# A minibinder against L-dopachrome isomerase

The target was L-dopachrome isomerase from Gammaproteobacteria.

Target sequence: MPYLKIDTNVSLSYDQKEELMIACSQLLSQLLQKPENYVMISVRAGAHMLFGGTTDPCAYLEFKSLGLPESSTPVFSEAVTKLLAKHTEIDKSRIYTEFSAPERHMWGWNGGTF

Starting binder sequence: SNERDESYRQLVKTLAVMVKNAGPEDKEDIFDWLAVALRQATKDGNKEAVADILKLMAELLAK

Here is the predicted structure of the unmutated complex.
């Protein structure tokens, strides 16, 4: 159910990607108070990205969950931005996060919807 | 319904669990999250959330 997609132009080794994904998975479980078993993380490093006219380090995050609390997104933004900046050294001002809470019937799992 | 008020109640509940379970290494991050929540609740005029968050900050610092 919870999903975090990370797109960045920063190159990361296999081990760096694994450390980042494990940390993100635990963080999302904690922030959303949902079992880690339902958390999915995707990291796409080394992408071709331009932001503000430059290829300097940047990232775009998609943070999705059913029932995502509207008033919590400032906390979630701080938490995921800090974690990503720590693991990648990307400047926080060059990290965007899009939050979304899909309708239940628009979210498929196990061959059905919620 | 007032989804923003309910959203703040959910946020406070989550932060309370984090404070309860916090170890020494968790304190700085949890405090930063409480600070962000406090600033947003103040901006939105949610006095109940402000009071709850301030109480959680005190509990965290006393650990």
């Amino acid at each position: 159910m919870p999903y975090l997609k990370i797109d960045t132009n920063v190159s990361l080794s296999y081990d760096q990607k694994e450390e980042l994904m494990i940390a993100c998975s635990q963080l999302l479980s904690q922030l959303l108070q949902k079992p880690e078993n339902y958390v999915m993380i995707s990291v796409r490093a080394g992408a071709h990205m331009l932001f503000g006219g430059t290829t300097d380090p940047c990232a775009y995050l998609e943070f999705k969950s059913l029932g995502l609390p509207e008033s919590s997104t400032p906390v979630f933004s701080e938490a995921v931005t800090k974690l990503l900046a720590k693991h990648t050294e990307i400047d926080k001002s060059r990290i965007y996060t899009e939050f979304s809470a899909p309708e239940r019937h628009m979210w498929g799992w196990n061959g059905g919807t919620f | 319904s007032n989804e923003r008020d309910e959203s703040y109640r959910q946020l406070v509940k989550t932060l309370a669990v984090m404070v309860k379970n916090a170890g020494p290494e968790d304190k700085e991050d949890i405090f930063d999250w409480l600070a962000v929540a406090l600033r947003q609740a103040t901006k939105d005029g949610n006095k109940e959330a402000v009071a709850d968050i301030l109480k959680l900050m005190a509990e965290l610092l006393a650990k």

Every structure was a computer model, and every effect on binding was predicted from those models rather than measured.

## The contact faces of the binder's helices

Trial 1 made two substitutions in the binder's first helix, S7T and V17L. S7 had hydrogen-bonded to the backbone of target E70 and S71, while V17 had grazed target Q33. The variant was a poorer predicted binder, so the starting design remained the incumbent, the best design so far. No reliable model of the complex emerged, leaving no contacts to explain the loss.

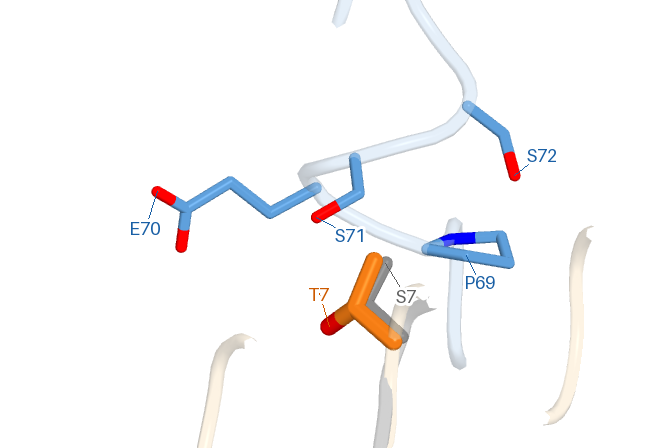
S7T overlaid on the earlier pose near target E70 and S71, with the old side chain gray, the new one orange and target residues blue. Throughout, dashed lines are the polar contacts of just the one model drawn; the text follows the consensus of the predictions, so the two can differ.

Trial 2 combined Q10L with V36F. Binder Q10 had only brushed target P69, whereas V36, on the second helix, had rested against target P74, V75 and E78. The pair was predicted to impair binding and was dropped. Its placement on the target was uncertain. A phenyl ring may have been too large for the valine's site, though the two substitutions were not separated.

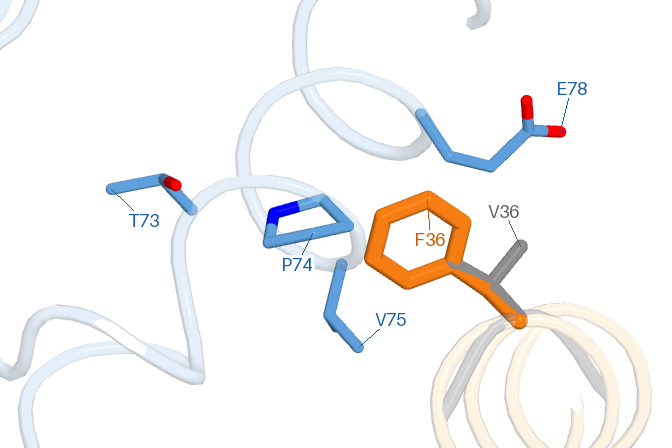
V36F overlaid on the earlier pose beside target P74, V75 and E78.

Trial 3 introduced S7A and W33I. Binder S7 had held its backbone hydrogen bonds to target E70 and S71, and W33, on the second helix, had spread across target L27, Q30, V75 and A79. The result was a far better predicted binder, and both substitutions were carried forward.

A7 now lay against target P69, and I33 against target A79. Binder T14 traded its packing on target Q33 for packing on L31 and hydrogen bonds to the backbone of target Q30 and L31, while binder M18 lost target L31. Removing the bulky indole may have let the helices settle differently, but S7A could also have contributed. A side chain that touched a wide area had proved dispensable.

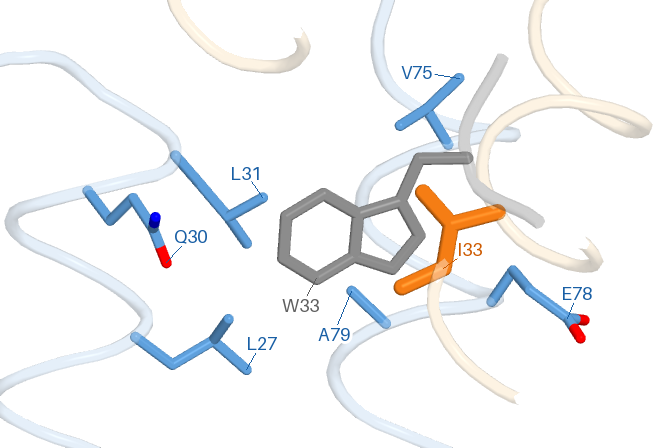
W33I among target L27, Q30, V75 and A79.

Trial 4 made T14A and V17T in the first helix. T14 had hydrogen-bonded to target Q33 as well as to the backbone of Q30 and L31, and V17 had by now only skimmed target Q30. Together they were predicted to improve binding greatly, and the variant became the incumbent. A14 fitted against target L31 and Q33, and T17 made fuller contact with target Q30. A smaller residue at 14 may have been worth more than the lost hydrogen bonds, and threonine may have suited the target's polar glutamines better than valine did.

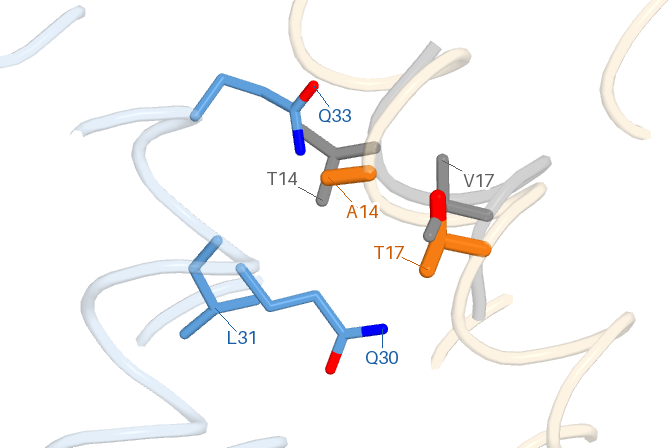
T14A and V17T facing target Q30, L31 and Q33.

## The second helix beside target V75

Trial 5 paired I33L with A37F. Binder I33 had contacted target A79, and A37, one turn further along, had just reached target V75. This was expected to hurt binding badly, and neither substitution was kept. The variant could not be positioned with confidence. Leucine changed only the branching at 33, so the added bulk at 37 was the likelier cause, though an unproven one.

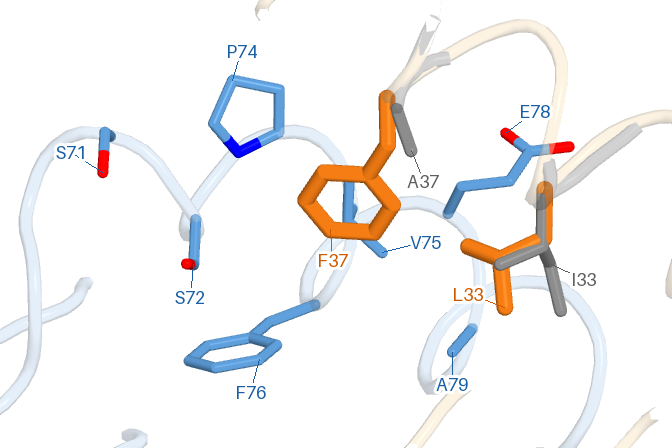
I33L and A37F overlaid on the earlier pose near target V75, F76 and A79.

Trial 6 tried A37L with D44E. Both original residues had made only glancing contact, A37 with target V75 and D44 with target S71. The variant was a much poorer predicted binder than the incumbent and had no dependable bound arrangement. D44E preserved the charge at a peripheral position, so suspicion again fell on the larger residue at 37.

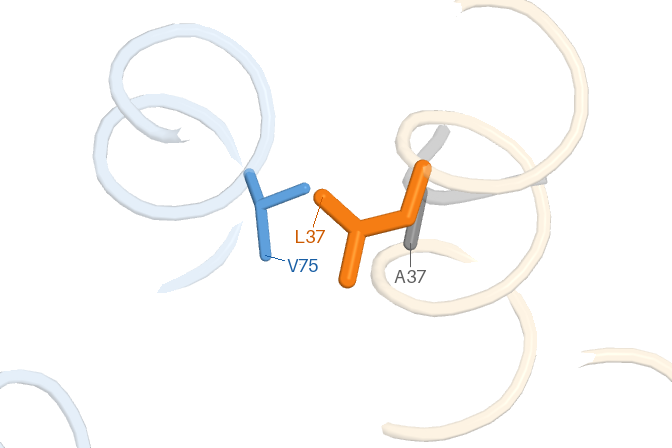
A37L overlaid on the earlier pose next to target V75.

Trial 7 combined D29S with A37I. Binder D29 had formed salt bridges with target K82 and K86, while A37 had lightly touched target V75. Predicted binding was severely impaired, and the incumbent stood. Without a trustworthy complex, two explanations stayed open: serine could not replace the charge that paired with the lysines, and isoleucine may have crowded the target.

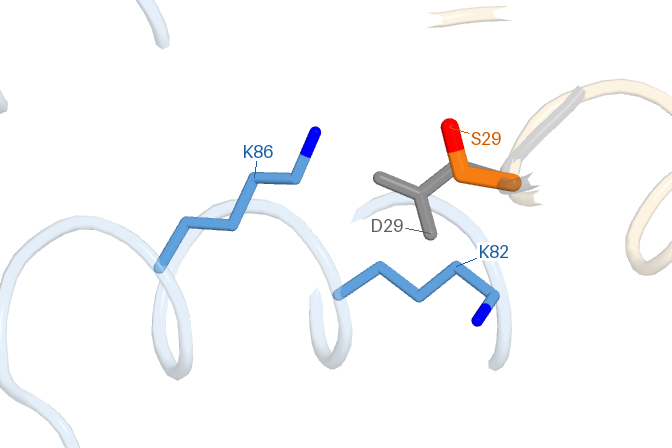
D29S overlaid on the earlier pose near target K82 and K86.

## Around target Q30 and E78

Trial 8 made the single substitution A14G, removing a methyl group that had pressed against target L31 and Q33. It was predicted to improve binding, and glycine was carried forward. G14 barely met target Q30, L31 and Q33, but binder T17 gained a hydrogen bond to target Q33 and binder M18 reached target L27. Glycine usually costs a helix some stability. Here it probably allowed a closer approach, with the benefit appearing at neighboring positions.

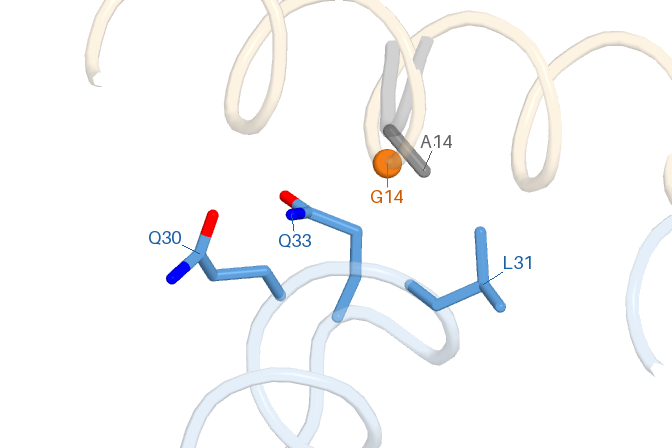
A14G opposite target Q30, L31 and Q33.

Trial 9 made D32N and V36E in the second helix. D32 had formed a salt bridge with target K82 while sitting near the like charge of target E78, and V36 had lain against target P74, V75 and E78. The combination was expected to hurt considerably and was discarded. Both new side chains kept the old packing partners, but the salt bridges from binder positions 32 and 29 to target K82 vanished. Binder N21 gained a hydrogen bond to target Q30. The loss plausibly reflected weaker charge pairing, a new carboxylate on a largely nonpolar patch beside target E78, or both.

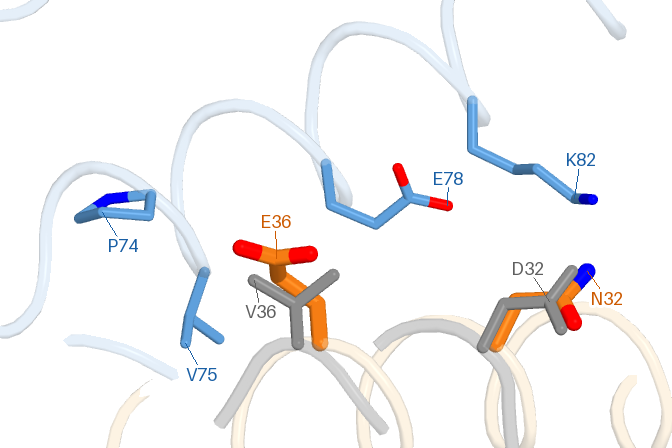
V36E and D32N with target P74, V75, E78 and K82.

Trial 10 brought back Q10L, now with M18L. In the incumbent, Q10 had grazed target Q33, and M18 had touched target L27, Q30 and L31. This variant was a better predicted binder and took over as the incumbent. L10 leaned on target Q33, and L18 retained target L27 and Q30. Binder N21 also gained a hydrogen bond to target Q30, and binder I33 reached target E78. Leucine favors helices and is less flexible than methionine or glutamine, which may have helped, but neither substitution was tested alone.

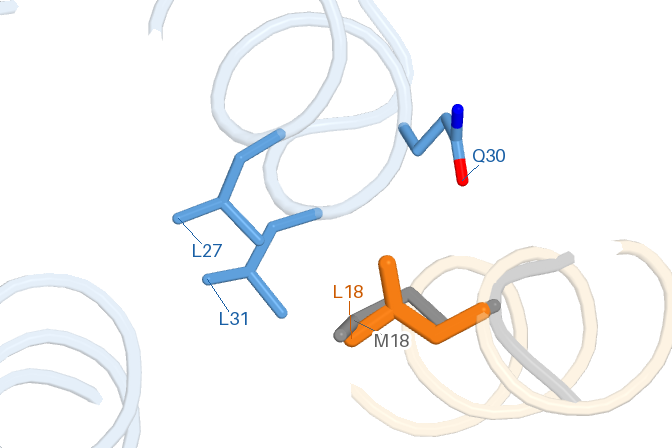
M18L beside target L27, Q30 and L31.

Trial 11 joined L11Y to V36I. Binder L11 had nestled against target S72 and V75, and V36 against target P74, V75 and E78. A large loss of binding was predicted, so the incumbent stayed. The modelling found no convincing way to seat the variant. Both substitutions enlarged side chains that met target V75, which suggested overfilling.

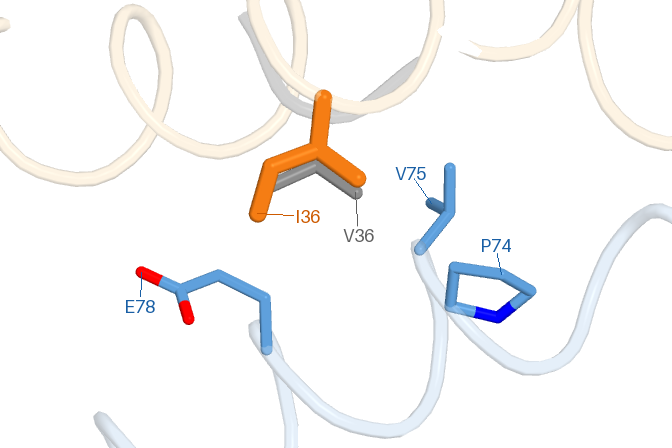
V36I near target P74, V75 and E78.

Trial 12 tested G14S alone, where glycine had scarcely touched target Q30, L31 and Q33. Serine was expected to hurt binding and was not adopted. It hydrogen-bonded to the backbone of target Q30 and L31 and leaned on L31, much as threonine once had. However, binder L18 lost target L27, and binder A37 lost the packing it had by then acquired on target V75. Even this small side chain seemed to prop the surfaces apart, at a cost its hydrogen bonds did not repay.

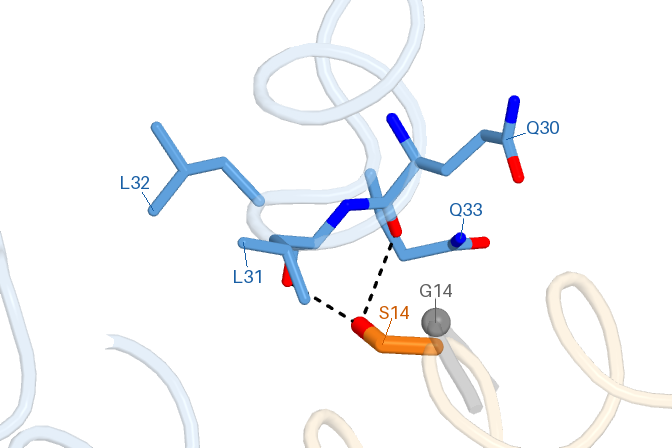
G14S alongside target Q30, L31, L32 and Q33.

## The nonpolar center and its edges

Trial 13 made K13M and I33E. K13, on the first helix, had lain along target Q33, and I33 had contacted target E78 and A79. The variant was a far poorer predicted binder and was set aside. Its contacts could not be read reliably. Glutamate at 33 would have put a negative charge in a mostly nonpolar site near target E78, a plausible penalty, although K13M may have shared the blame.

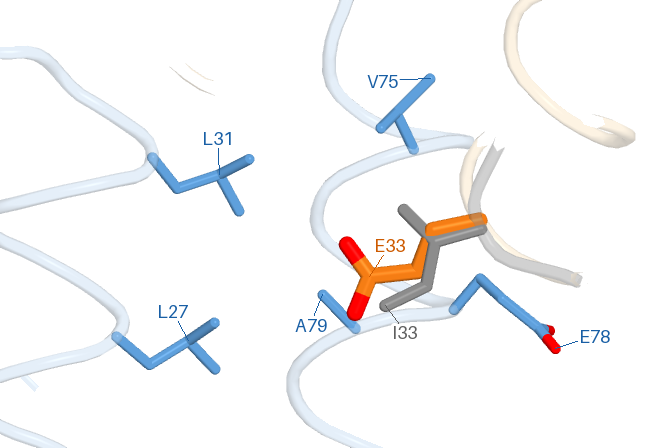
I33E overlaid on the earlier pose among target L27, V75, E78 and A79.

Trial 14 changed the first helix with R4P and L11R. R4 had touched target S71, and L11 had met target S72 and V75. These were predicted to impair binding sharply, leaving the incumbent in place. No well-defined complex was obtained. Arginine at 11 may have buried a charge against the target's valine, and proline may have altered the start of the helix.

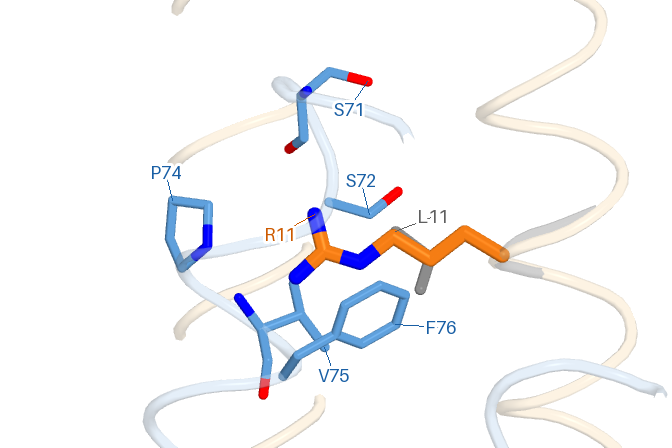
L11R overlaid on the earlier pose near target S72, V75 and F76.

Trial 15 made A37V by itself, replacing an alanine that had sat against target V75. The change was expected to hurt greatly, and alanine stayed. V37 still met target V75, but binder Y8, L11 and Q40 lost their packing on target S71, S72 and P74, respectively, with Q40 instead hydrogen-bonding to the backbone of target S71. Valine apparently acted as a wedge. This isolated result supported a lack of room as the common problem with phenylalanine, leucine and isoleucine at 37.

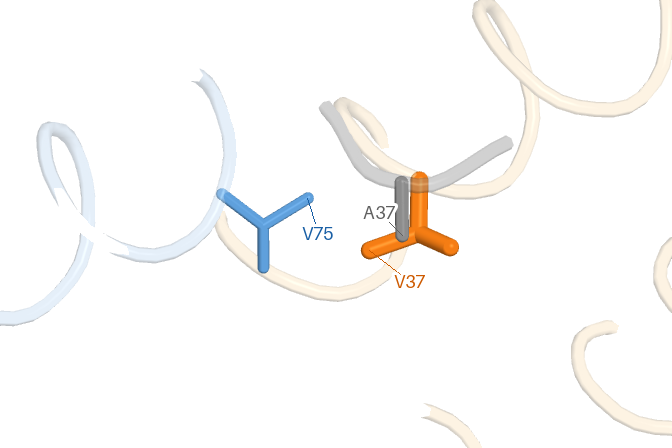
A37V against target V75.

Trial 16 placed a branched hydrophobic residue in the first helix through G14I, where glycine had only skimmed target Q30, L31 and Q33. The outcome was a much poorer predicted binder, and glycine was retained. I14 reached target L31, Q33 and F76, but binder A7 lost target P69 and binder Y8 lost target S71. Binder L10 shifted from target Q33 to P69, and binder Q40 gained a hydrogen bond to the backbone of target S71. The added bulk probably displaced the helix, consistent with the preference for glycine over alanine and serine.

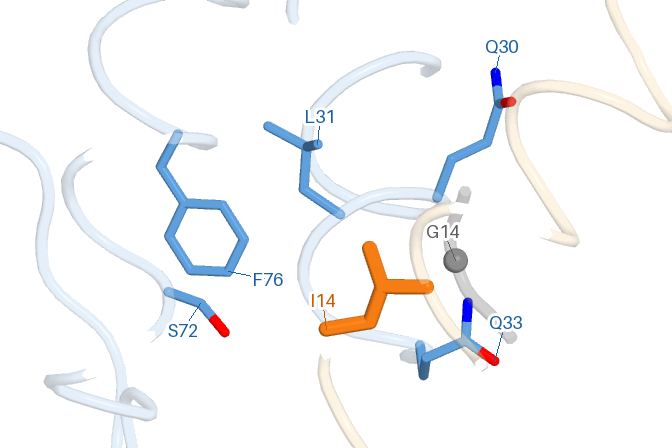
G14I among target L31, Q33 and F76.

Trial 17 paired K13Q with Q40Y. Binder K13 had rested on target Q33, and Q40, on the second helix, on target P74. Predicted binding was essentially unchanged, and the incumbent was kept. Each new residue held the same partner as the old one. These positions appeared tolerant, although opposing effects could have cancelled.

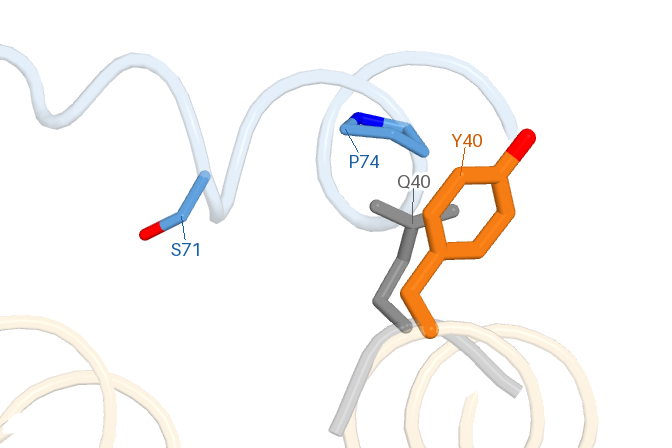
Q40Y beside target S71 and P74.

Trial 18 combined L10F with K13P, at two binder positions that had both contacted target Q33. The pair was predicted to impair binding heavily and was rejected. P13 kept that contact, but F10 barely made it. Binder Y8 lost target S71 and binder N21 lost its hydrogen bond to target Q30, while binder D26 gained a salt bridge with target K86. Proline lacks the backbone NH needed within a helix and may have distorted this one, though an effect of the phenylalanine could not be excluded.

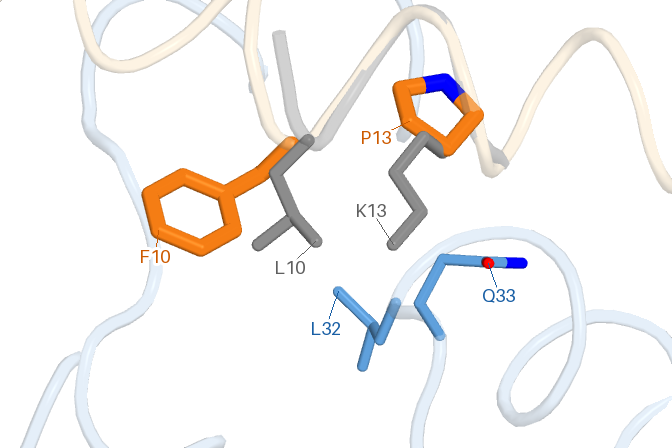
L10F and K13P near target L32 and Q33.

## The interface as a whole

The best design was the incumbent from trial 10, a far better predicted binder than the start, with a confidently modelled interface. It carried S7A, Q10L, T14G, V17T, M18L and W33I.

Final binder sequence: SNERDEAYRLLVKGLATLVKNAGPEDKEDIFDILAVALRQATKDGNKEAVADILKLMAELLAK

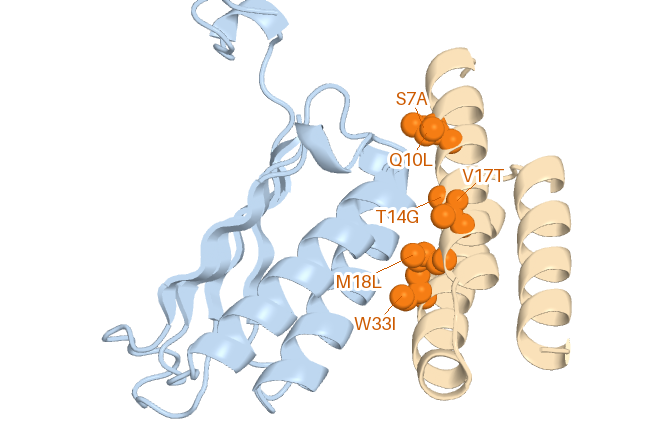
The final complex, with the target pale blue, the binder pale orange and the side chains that differ from the start as orange spheres.

The predictions favored two helices lying close against this target. The clearest evidence came from single substitutions: glycine was preferred at binder position 14, opposite target Q30, L31 and Q33, and alanine at 37, opposite target V75. Around these small residues, the favored design used medium-sized aliphatic side chains, with L11 on target S72 and V75, L18 on target L27 and Q30, I33 on target E78 and A79, and V36 on target P74, V75 and E78. Binder A7 and L10 met the target's loop residues P69 and Q33. These choices were less certain individually, because they were only tested in pairs.

Polar residues completed the favored interface. Binder T17 and N21 hydrogen-bonded to target Q33 and Q30, respectively, and binder D29 and D32 paired with target K82, with D29 also reaching target K86. Binder positions 13 and 40 seemed to allow some variety.

The predictions argued most directly against added bulk at 14 or 37, even when it brought new hydrogen bonds or packing. More tentatively, they disfavored larger residues at 11 and 36, charges at 11, 33 or 36, removal of the aspartates facing the target's lysines, and proline in the first helix.